# Tuning a minibinder against a DUF5678 protein

The target was a DUF5678 domain-containing protein from Chloroflexota, possibly just one domain of it.

Target sequence: MPLLLRYKRGKMRDNGRPIFTKEELKKIIEDAGGPAAIYASLKIFTERSNRMFAAMERLTEQYPHKWGSILDNGELCIGDTRRDVMDQLEKAGQTGTPVIKYLDPDPPLMII

Starting binder, 74 residues: MDVEDVLDFLKNILETGDPSNKTIFKKLIAVIALLKEEGGFSKKEKKKLVKVLKAAKKKGNKKAIEKIISILEQ

Structure prediction before any mutation:
Amino acid sequence: MPLLLRYKRGKMRDNGRPIFTKEELKKIIEDAGGPAAIYASLKIFTERSNRMFAAMERLTEQYPHKWGSILDNGELCIGDTRRDVMDQLEKAGQTGTPVIKYLDPDPPLMII
Amino acid sequence: MDVEDVLDFLKNILETGDPSNKTIFKKLIAVIALLKEEGGFSKKEKKKLVKVLKAAKKKGNKKAIEKIISILEQ
């Protein structure tokens, strides 16, 4: 058996990085539920992130050293751990990618 | 959907400090694959994304992040 047949099945690489074929990219998209589901997930996540970001200063002042998230209905979930907040989100029936933040009154320095 | 939405998603990942969340990075791979199929990214957009991705790679999920960078740069 010629080695060329086995080589054709190997993953191609460029500078040590994998190269993804169009068919592999399409499969990734389909496995994620297709374009509509991907767009919906990103939109929901972005809305959740923007809401949480707008509230961060107030929430950190009120609940220092806690974990926090805001439900899609605007209600607040606060807990001692990230898991506590995740459990509250699940109990409320919220699905999709959550935004959960640690409320740190002394956050790492950010350069704007 | 645009690159700024993806950047917001990445900023949230960096701010949570949870680099082991495979589900979030799997969704990011799918978003990048979709945007690549729909028209790709400008050179400026690629640079913004790669900069944030390299920062995220230091926190974990190295293999998932290298896949994303590979898709962006091919």

The site was largely helical and hydrophobic, running from target Phe20 through Leu25, Ile29, Ile38 and Tyr39 to Leu42 and Phe45, with Arg82, Thr97 and Lys101 alongside. Every structure and outcome here was computed, not measured in a laboratory. Each round made substitutions in the best design so far; substituted residues are the binder's, and their contact partners are the target's.

## Round 1

Lysine 11 went to glutamate, glutamate 15 to leucine and leucine 34 to glutamate. Lys11 had grazed target Lys101, Glu15 had formed a salt bridge with it, and Leu34 had rested against Ile29, Pro35, Ile38 and Tyr39.

Together they greatly weakened the predicted interaction and were discarded. No reliable placement emerged. Putting a charge in a hydrophobic patch and removing a salt bridge were both plausible causes.

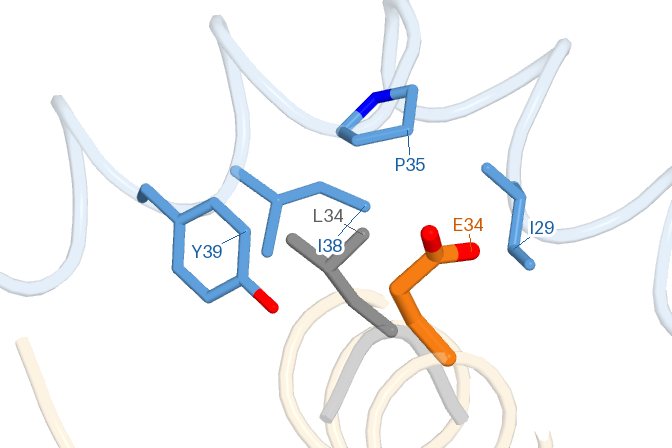
Binder leucine 34 to glutamate near target Ile29, Pro35, Ile38 and Tyr39, with the old side chain gray, the new one orange and target residues blue. Only one of the repeated predictions is pictured each time, with dashes for its possible hydrogen bonds; the text goes by what most predictions agree on, which may be fewer bonds.

## Round 2

Isoleucine 29, which touched target Ile28, became valine, and glutamate 37, which lay against Leu25 and Ile29, became histidine.

This binder was expected to bind far less avidly than the best design so far and was dropped. Its position on the target was uncertain, so contacts could not explain the loss.

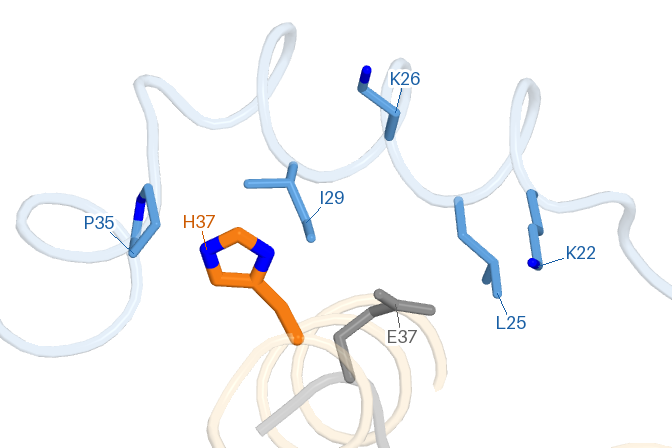
Glutamate 37 to histidine, with target Lys22, Leu25, Lys26, Ile29 and Pro35.

## Round 3

Valine 6, with no lasting target contact, became proline, and alanine 30, which met target Ile38, became methionine.

Predicted binding dropped steeply, no dependable pose remained, and the pair was discarded. Proline may have disrupted the binder's first helix, or methionine may have overfilled a tight space.

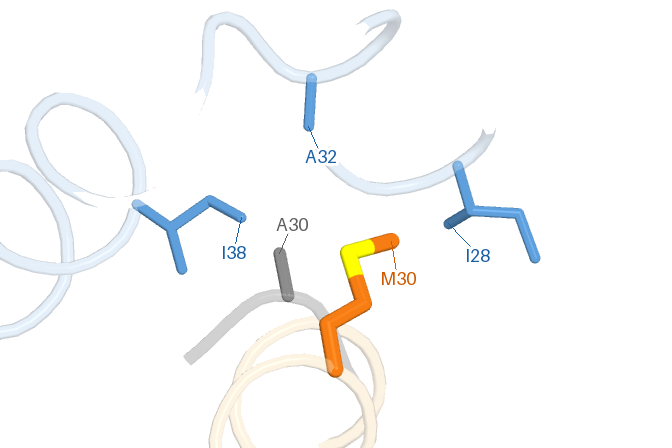
Alanine 30 to methionine, with target Ile28, Ala32 and Ile38.

## Round 4

Aspartate 8, which only brushed target Ser49 and Asn50, was changed to valine.

The substitution severely weakened the modelled interaction and was rejected. The complex was too uncertain to interpret, and such faint original contacts hardly explained the loss. Valine's poor fit to helices may have contributed.

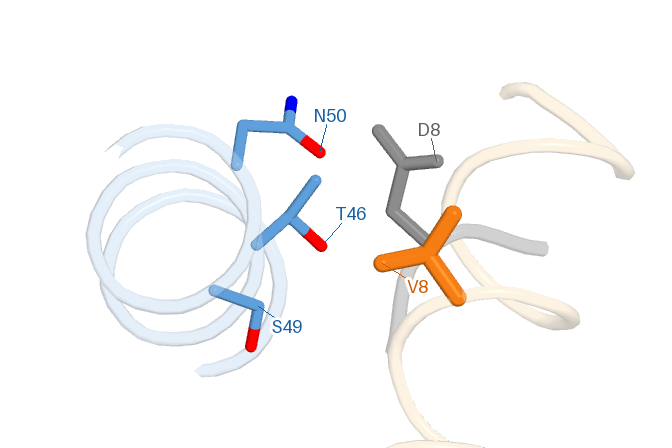
Aspartate 8 to valine, with target Thr46, Ser49 and Asn50.

## Round 5

Aspartate 18 went to asparagine, as did isoleucine 24. The former had made a salt bridge with target Arg82, and the latter had leaned on Thr97.

The resulting binder was predicted to bind more avidly and became the best design so far. Asn18 had no regular partner, but Asn24 hydrogen-bonded to Thr97, which binder Phe9 now also reached. A polar side chain may have suited the threonine's hydroxyl, though neither substitution was tested alone.

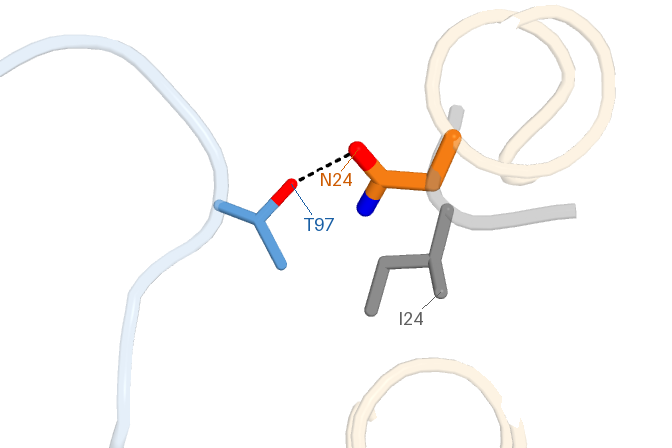
Isoleucine 24 to asparagine, with target Thr97.

## Round 6

Glutamine 74 was shortened to serine. It had lain against target Phe20 and hydrogen-bonded to its backbone.

Computed binding stayed about level, and glutamine was retained. Ser74 only skimmed Pro18, Ile19 and Phe20, while binder Lys36 gained contact with Leu25. The terminal hydrogen bond seemed dispensable here.

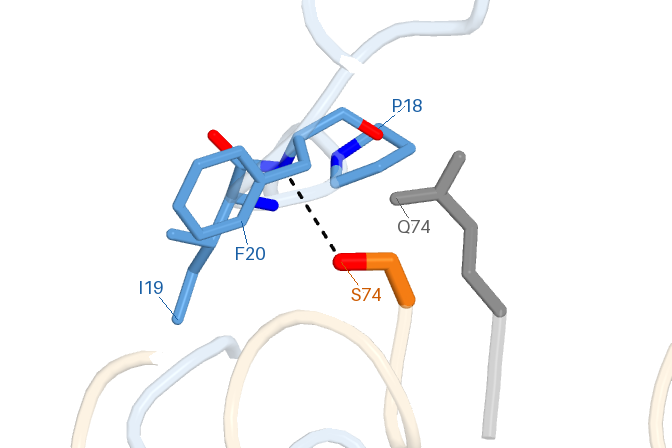
Glutamine 74 to serine, with target Pro18, Ile19 and Phe20.

## Round 7

Leucine 34 became alanine, and glutamine 74 became aspartate. Leu34 had covered the target's Ile29, Pro35, Ile38 and Tyr39 patch, and Gln74 had engaged Phe20.

The pair sharply weakened the predicted interaction, gave no trustworthy pose and was dropped. Since position 74 had tolerated serine, lost hydrophobic bulk at 34 was the likelier cause, although aspartate's charge could also have mattered.

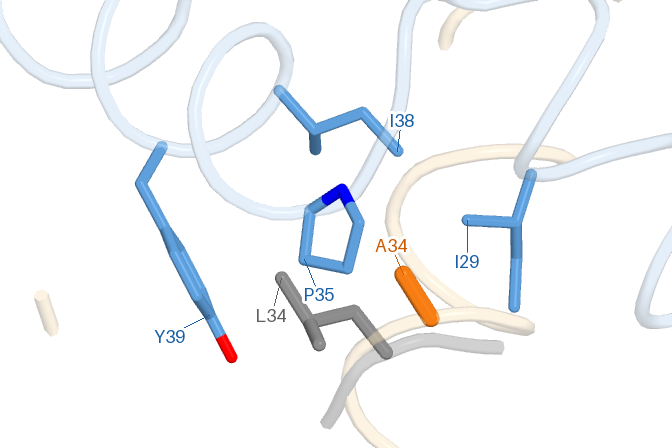
Leucine 34 to alanine, with target Ile29, Pro35, Ile38 and Tyr39.

## Round 8

Alanine 30, in contact with target Ile38, was changed to glycine.

This binder was expected to bind less avidly and was set aside. Gly30 only grazed Ile28, Ile29, Ala32 and Ile38. The binder shifted, bringing its Glu37 against Leu25 and its Gln74 to Pro18 and the Ile19 backbone. Losing the methyl group probably cost packing or helix stability.

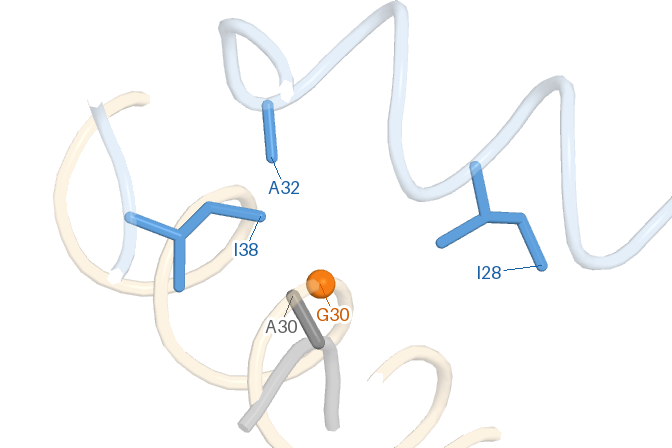
Alanine 30 to glycine, with target Ile28, Ala32 and Ile38.

## Round 9

Asparagine 12 went to serine, alanine 30 to glycine and glutamate 37 to leucine. Asn12 had touched target Phe45 and hydrogen-bonded to the Pro98 backbone, Ala30 had met Ile38, and Glu37 had met Ile29.

Predicted binding rose, and all three were carried forward. Ser12 preserved the asparagine's contacts, Gly30 again touched only lightly, and Leu37 settled against Lys22 and Leu25. Leucine plausibly suited Leu25 and the lysine's hydrocarbon stem. Because glycine alone had hurt, the gain presumably needed one or both of its companions.

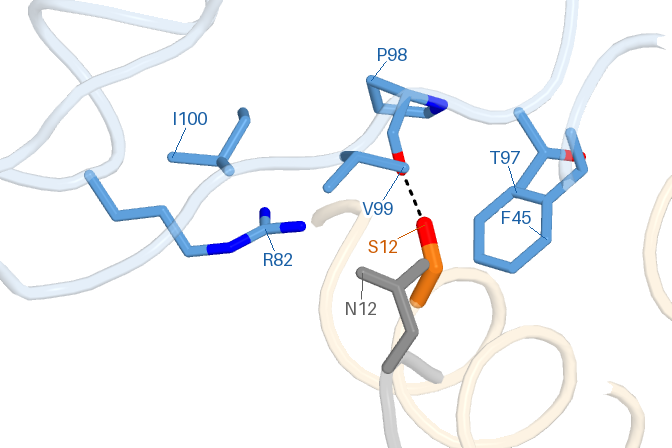
Asparagine 12 to serine, with target Phe45, Arg82, Thr97, Pro98, Val99 and Ile100.

## Round 10

Lysine 36, in slight contact with target Leu25, became phenylalanine.

The substitution left the modelled interaction essentially alone and was not kept. The ring did nestle against Leu25, but extra hydrophobic contact there apparently added little.

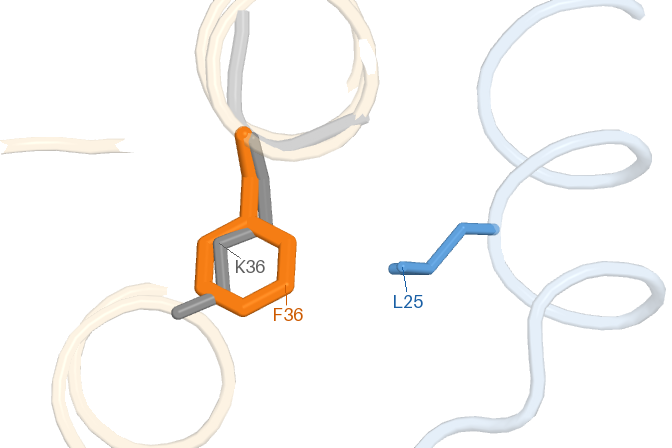
Lysine 36 to phenylalanine, with target Leu25.

## Round 11

Glutamate 4, without a regular target partner, became glutamine, and isoleucine 69, which brushed target Arg17, became phenylalanine.

This binder was predicted to bind about as avidly as the best design so far, which stood. Neither new residue consistently reached the target, probably explaining the indifference.

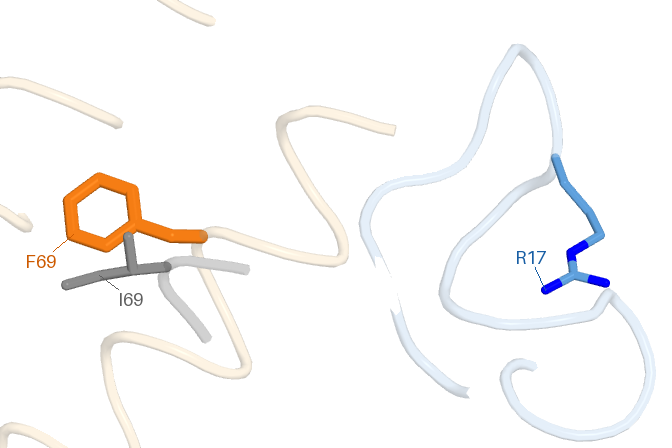
Isoleucine 69 to phenylalanine, with target Arg17.

## Round 12

Valine 31, by then only grazing target Ile38, was changed to leucine.

Computed binding rose, and the substitution was kept. Leu31 made firm contact with Ile38, and binder Lys27 came against Ser41. The longer hydrophobic side chain likely closed a gap that valine had left.

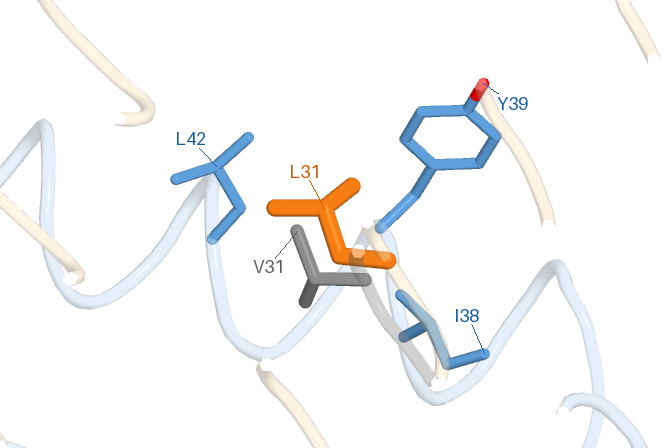
Valine 31 to leucine, with target Ile38, Tyr39 and Leu42.

## Round 13

Threonine 16, which lightly touched target Arg82 and Pro98, became asparagine.

The predicted interaction was virtually unchanged, so threonine stayed. Asn16 hydrogen-bonded to Arg82 and rested on Pro98, but binder Lys27 lost Ser41. Gain and loss may have cancelled.

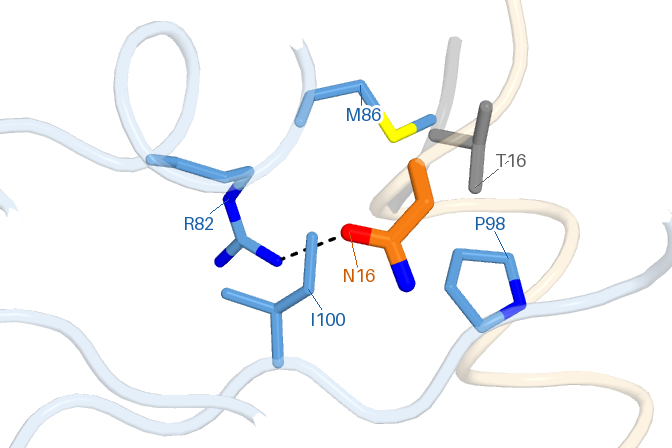
Threonine 16 to asparagine, with target Arg82, Met86, Pro98 and Ile100.

## Round 14

Leucine 34 and leucine 35 each went to tryptophan. Leu34 had contacted target Ile29, Pro35, Ile38 and Tyr39, while Leu35 had merely brushed Tyr39.

The new binder was expected to bind more avidly and became the best design so far. Trp34 lay against Ile29 and Pro35, and Trp35 made no lasting contact. The pose moved: binder Asp5 hydrogen-bonded to Tyr39 and Phe9 reached Tyr39 and Lys43, while Met1 left Leu42 and both Asp8 and Phe9 left Phe45. The added bulk seemed to reseat the binder.

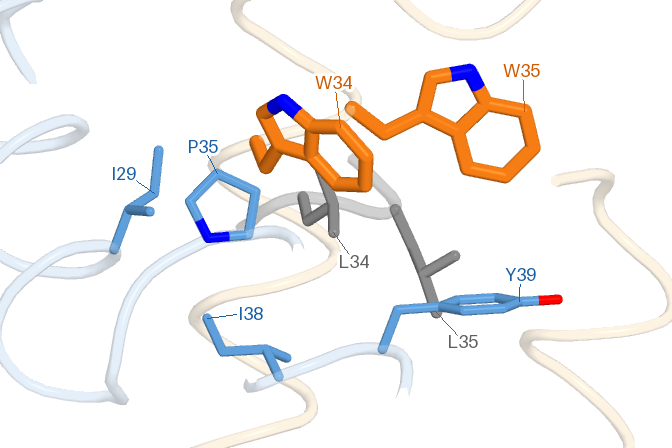
Leucine 34 and leucine 35 to tryptophan, with target Ile29, Pro35, Ile38 and Tyr39.

## Round 15

Tryptophan 34, lying against target Ile29 and Pro35, was returned to leucine.

Predicted binding dropped, so tryptophan stayed. Leu34 touched Ile29, Pro35 and Tyr39, but the pose shifted. Binder Asp8 and Phe9 returned to Phe45, and Phe9 reached Thr97, while Asp5 lost Tyr39 and Phe9 lost Tyr39 and Lys43. This isolated a contribution from Trp34, whose broad ring probably supported the newer arrangement.

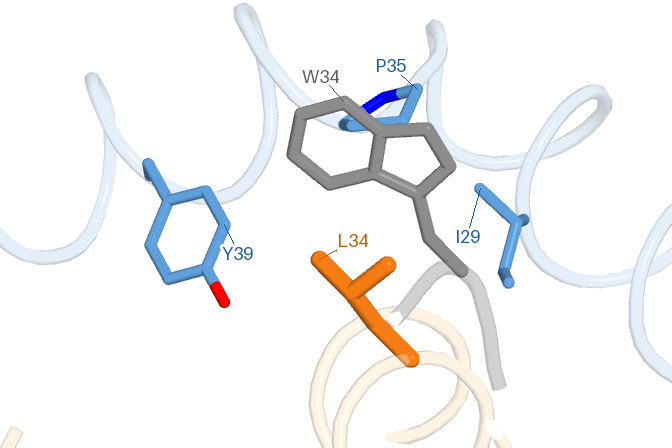
Tryptophan 34 to leucine, with target Ile29, Pro35 and Tyr39.

## Round 16

Glycine 17 became proline, proline 19 became lysine and glutamine 74 became serine. Gly17 had lacked a regular partner, Pro19 had rested on target Arg82, and Gln74 had touched and hydrogen-bonded to Phe20.

The trio greatly weakened the computed interaction and was discarded. Pro17 met Met86, Lys19 found no stable contact, and Ser74 only skimmed Pro18, Ile19 and Phe20. The binder moved, and its Asp5 and Phe9 traded their round 14 gains for older contacts along the first helix. Serine had been tolerated earlier, so a distorted loop at 17 and 19 was the likelier cause.

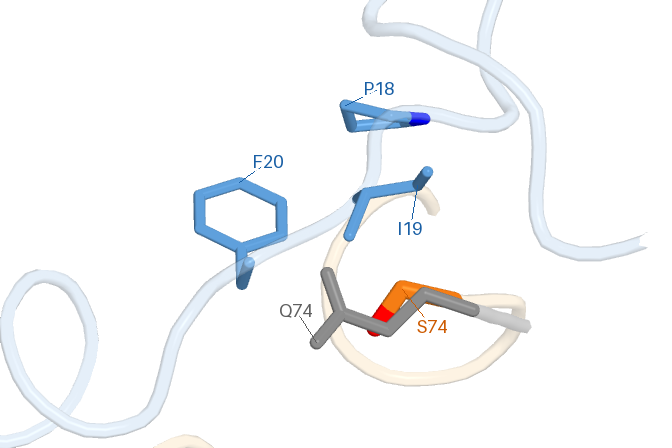
Glutamine 74 to serine, with target Pro18, Ile19 and Phe20 and the old binder laid onto the new pose.

## Round 17

Serine 20, which brushed target Phe45, Arg82, Thr97 and Pro98, became asparagine, and glycine 40, with no lasting contact, became lysine.

This binder was predicted to bind about as avidly as the best design so far and was not adopted. Asn20 rested against Thr97, and Lys40 remained unengaged. Binder Asp5 lost its hydrogen bond to Tyr39 and Leu31 lost Ile38, suggesting that neither contact was indispensable.

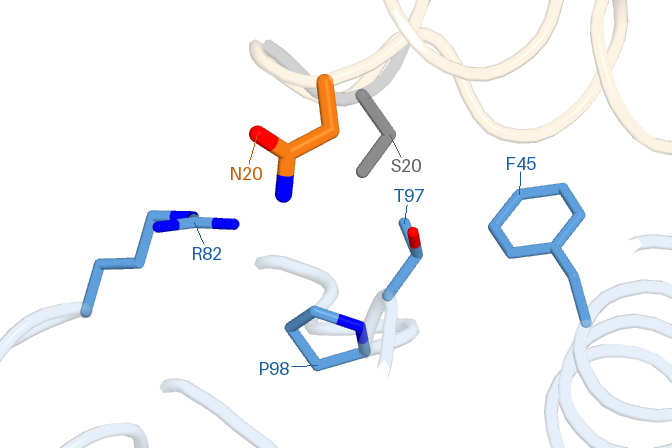
Serine 20 to asparagine, with target Phe45, Arg82, Thr97 and Pro98.

## What this target wants

The best design overall came from round 14. It carried Ser12, Asn18, Asn24, Gly30, Leu31, Trp34, Trp35 and Leu37, had a confidently modelled interface, and was predicted to bind far better than the start.

Final binder: MDVEDVLDFLKSILETGNPSNKTNFKKLIGLIAWWKLEGGFSKKEKKKLVKVLKAAKKKGNKKAIEKIISILEQ

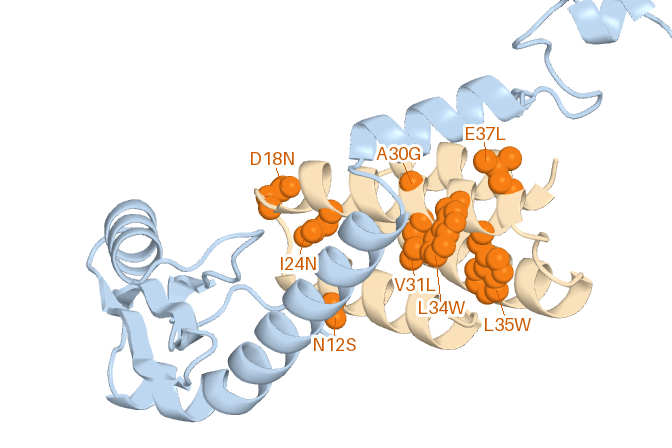
The whole final complex, with the target pale blue, the binder pale orange and side chains that differ from the start as orange spheres.

The predictions favored a hydrophobic face on the binder's second helix. The clearest preferences were tryptophan at 34, over target Ile29 and Pro35, and leucine at 31, against Ile38, Tyr39 and Leu42. Leu37, near target Lys22, Leu25 and Lys26, and the polar Ser12 and Asn24, near Phase45's stretch of helix, helped only as parts of groups, so their individual worth remained uncertain. The binder's aromatic Phe9 covered target Tyr39, Leu42, Lys43 and Thr46, and its Ile71 met Phe20 and Leu25.

The predictions argued against valine at binder position 8 and glycine at 30 on its own. Less certainly, because they came in combinations, they disfavored a small or charged residue at 34, proline in the first helix, methionine at 30, valine 29 with histidine 37, and reshaping the loop at 17 and 19. Extra contacts at 16, 20 or 36 brought no predicted gain; the modelled target responded more to well-placed hydrophobic bulk at the center of its site.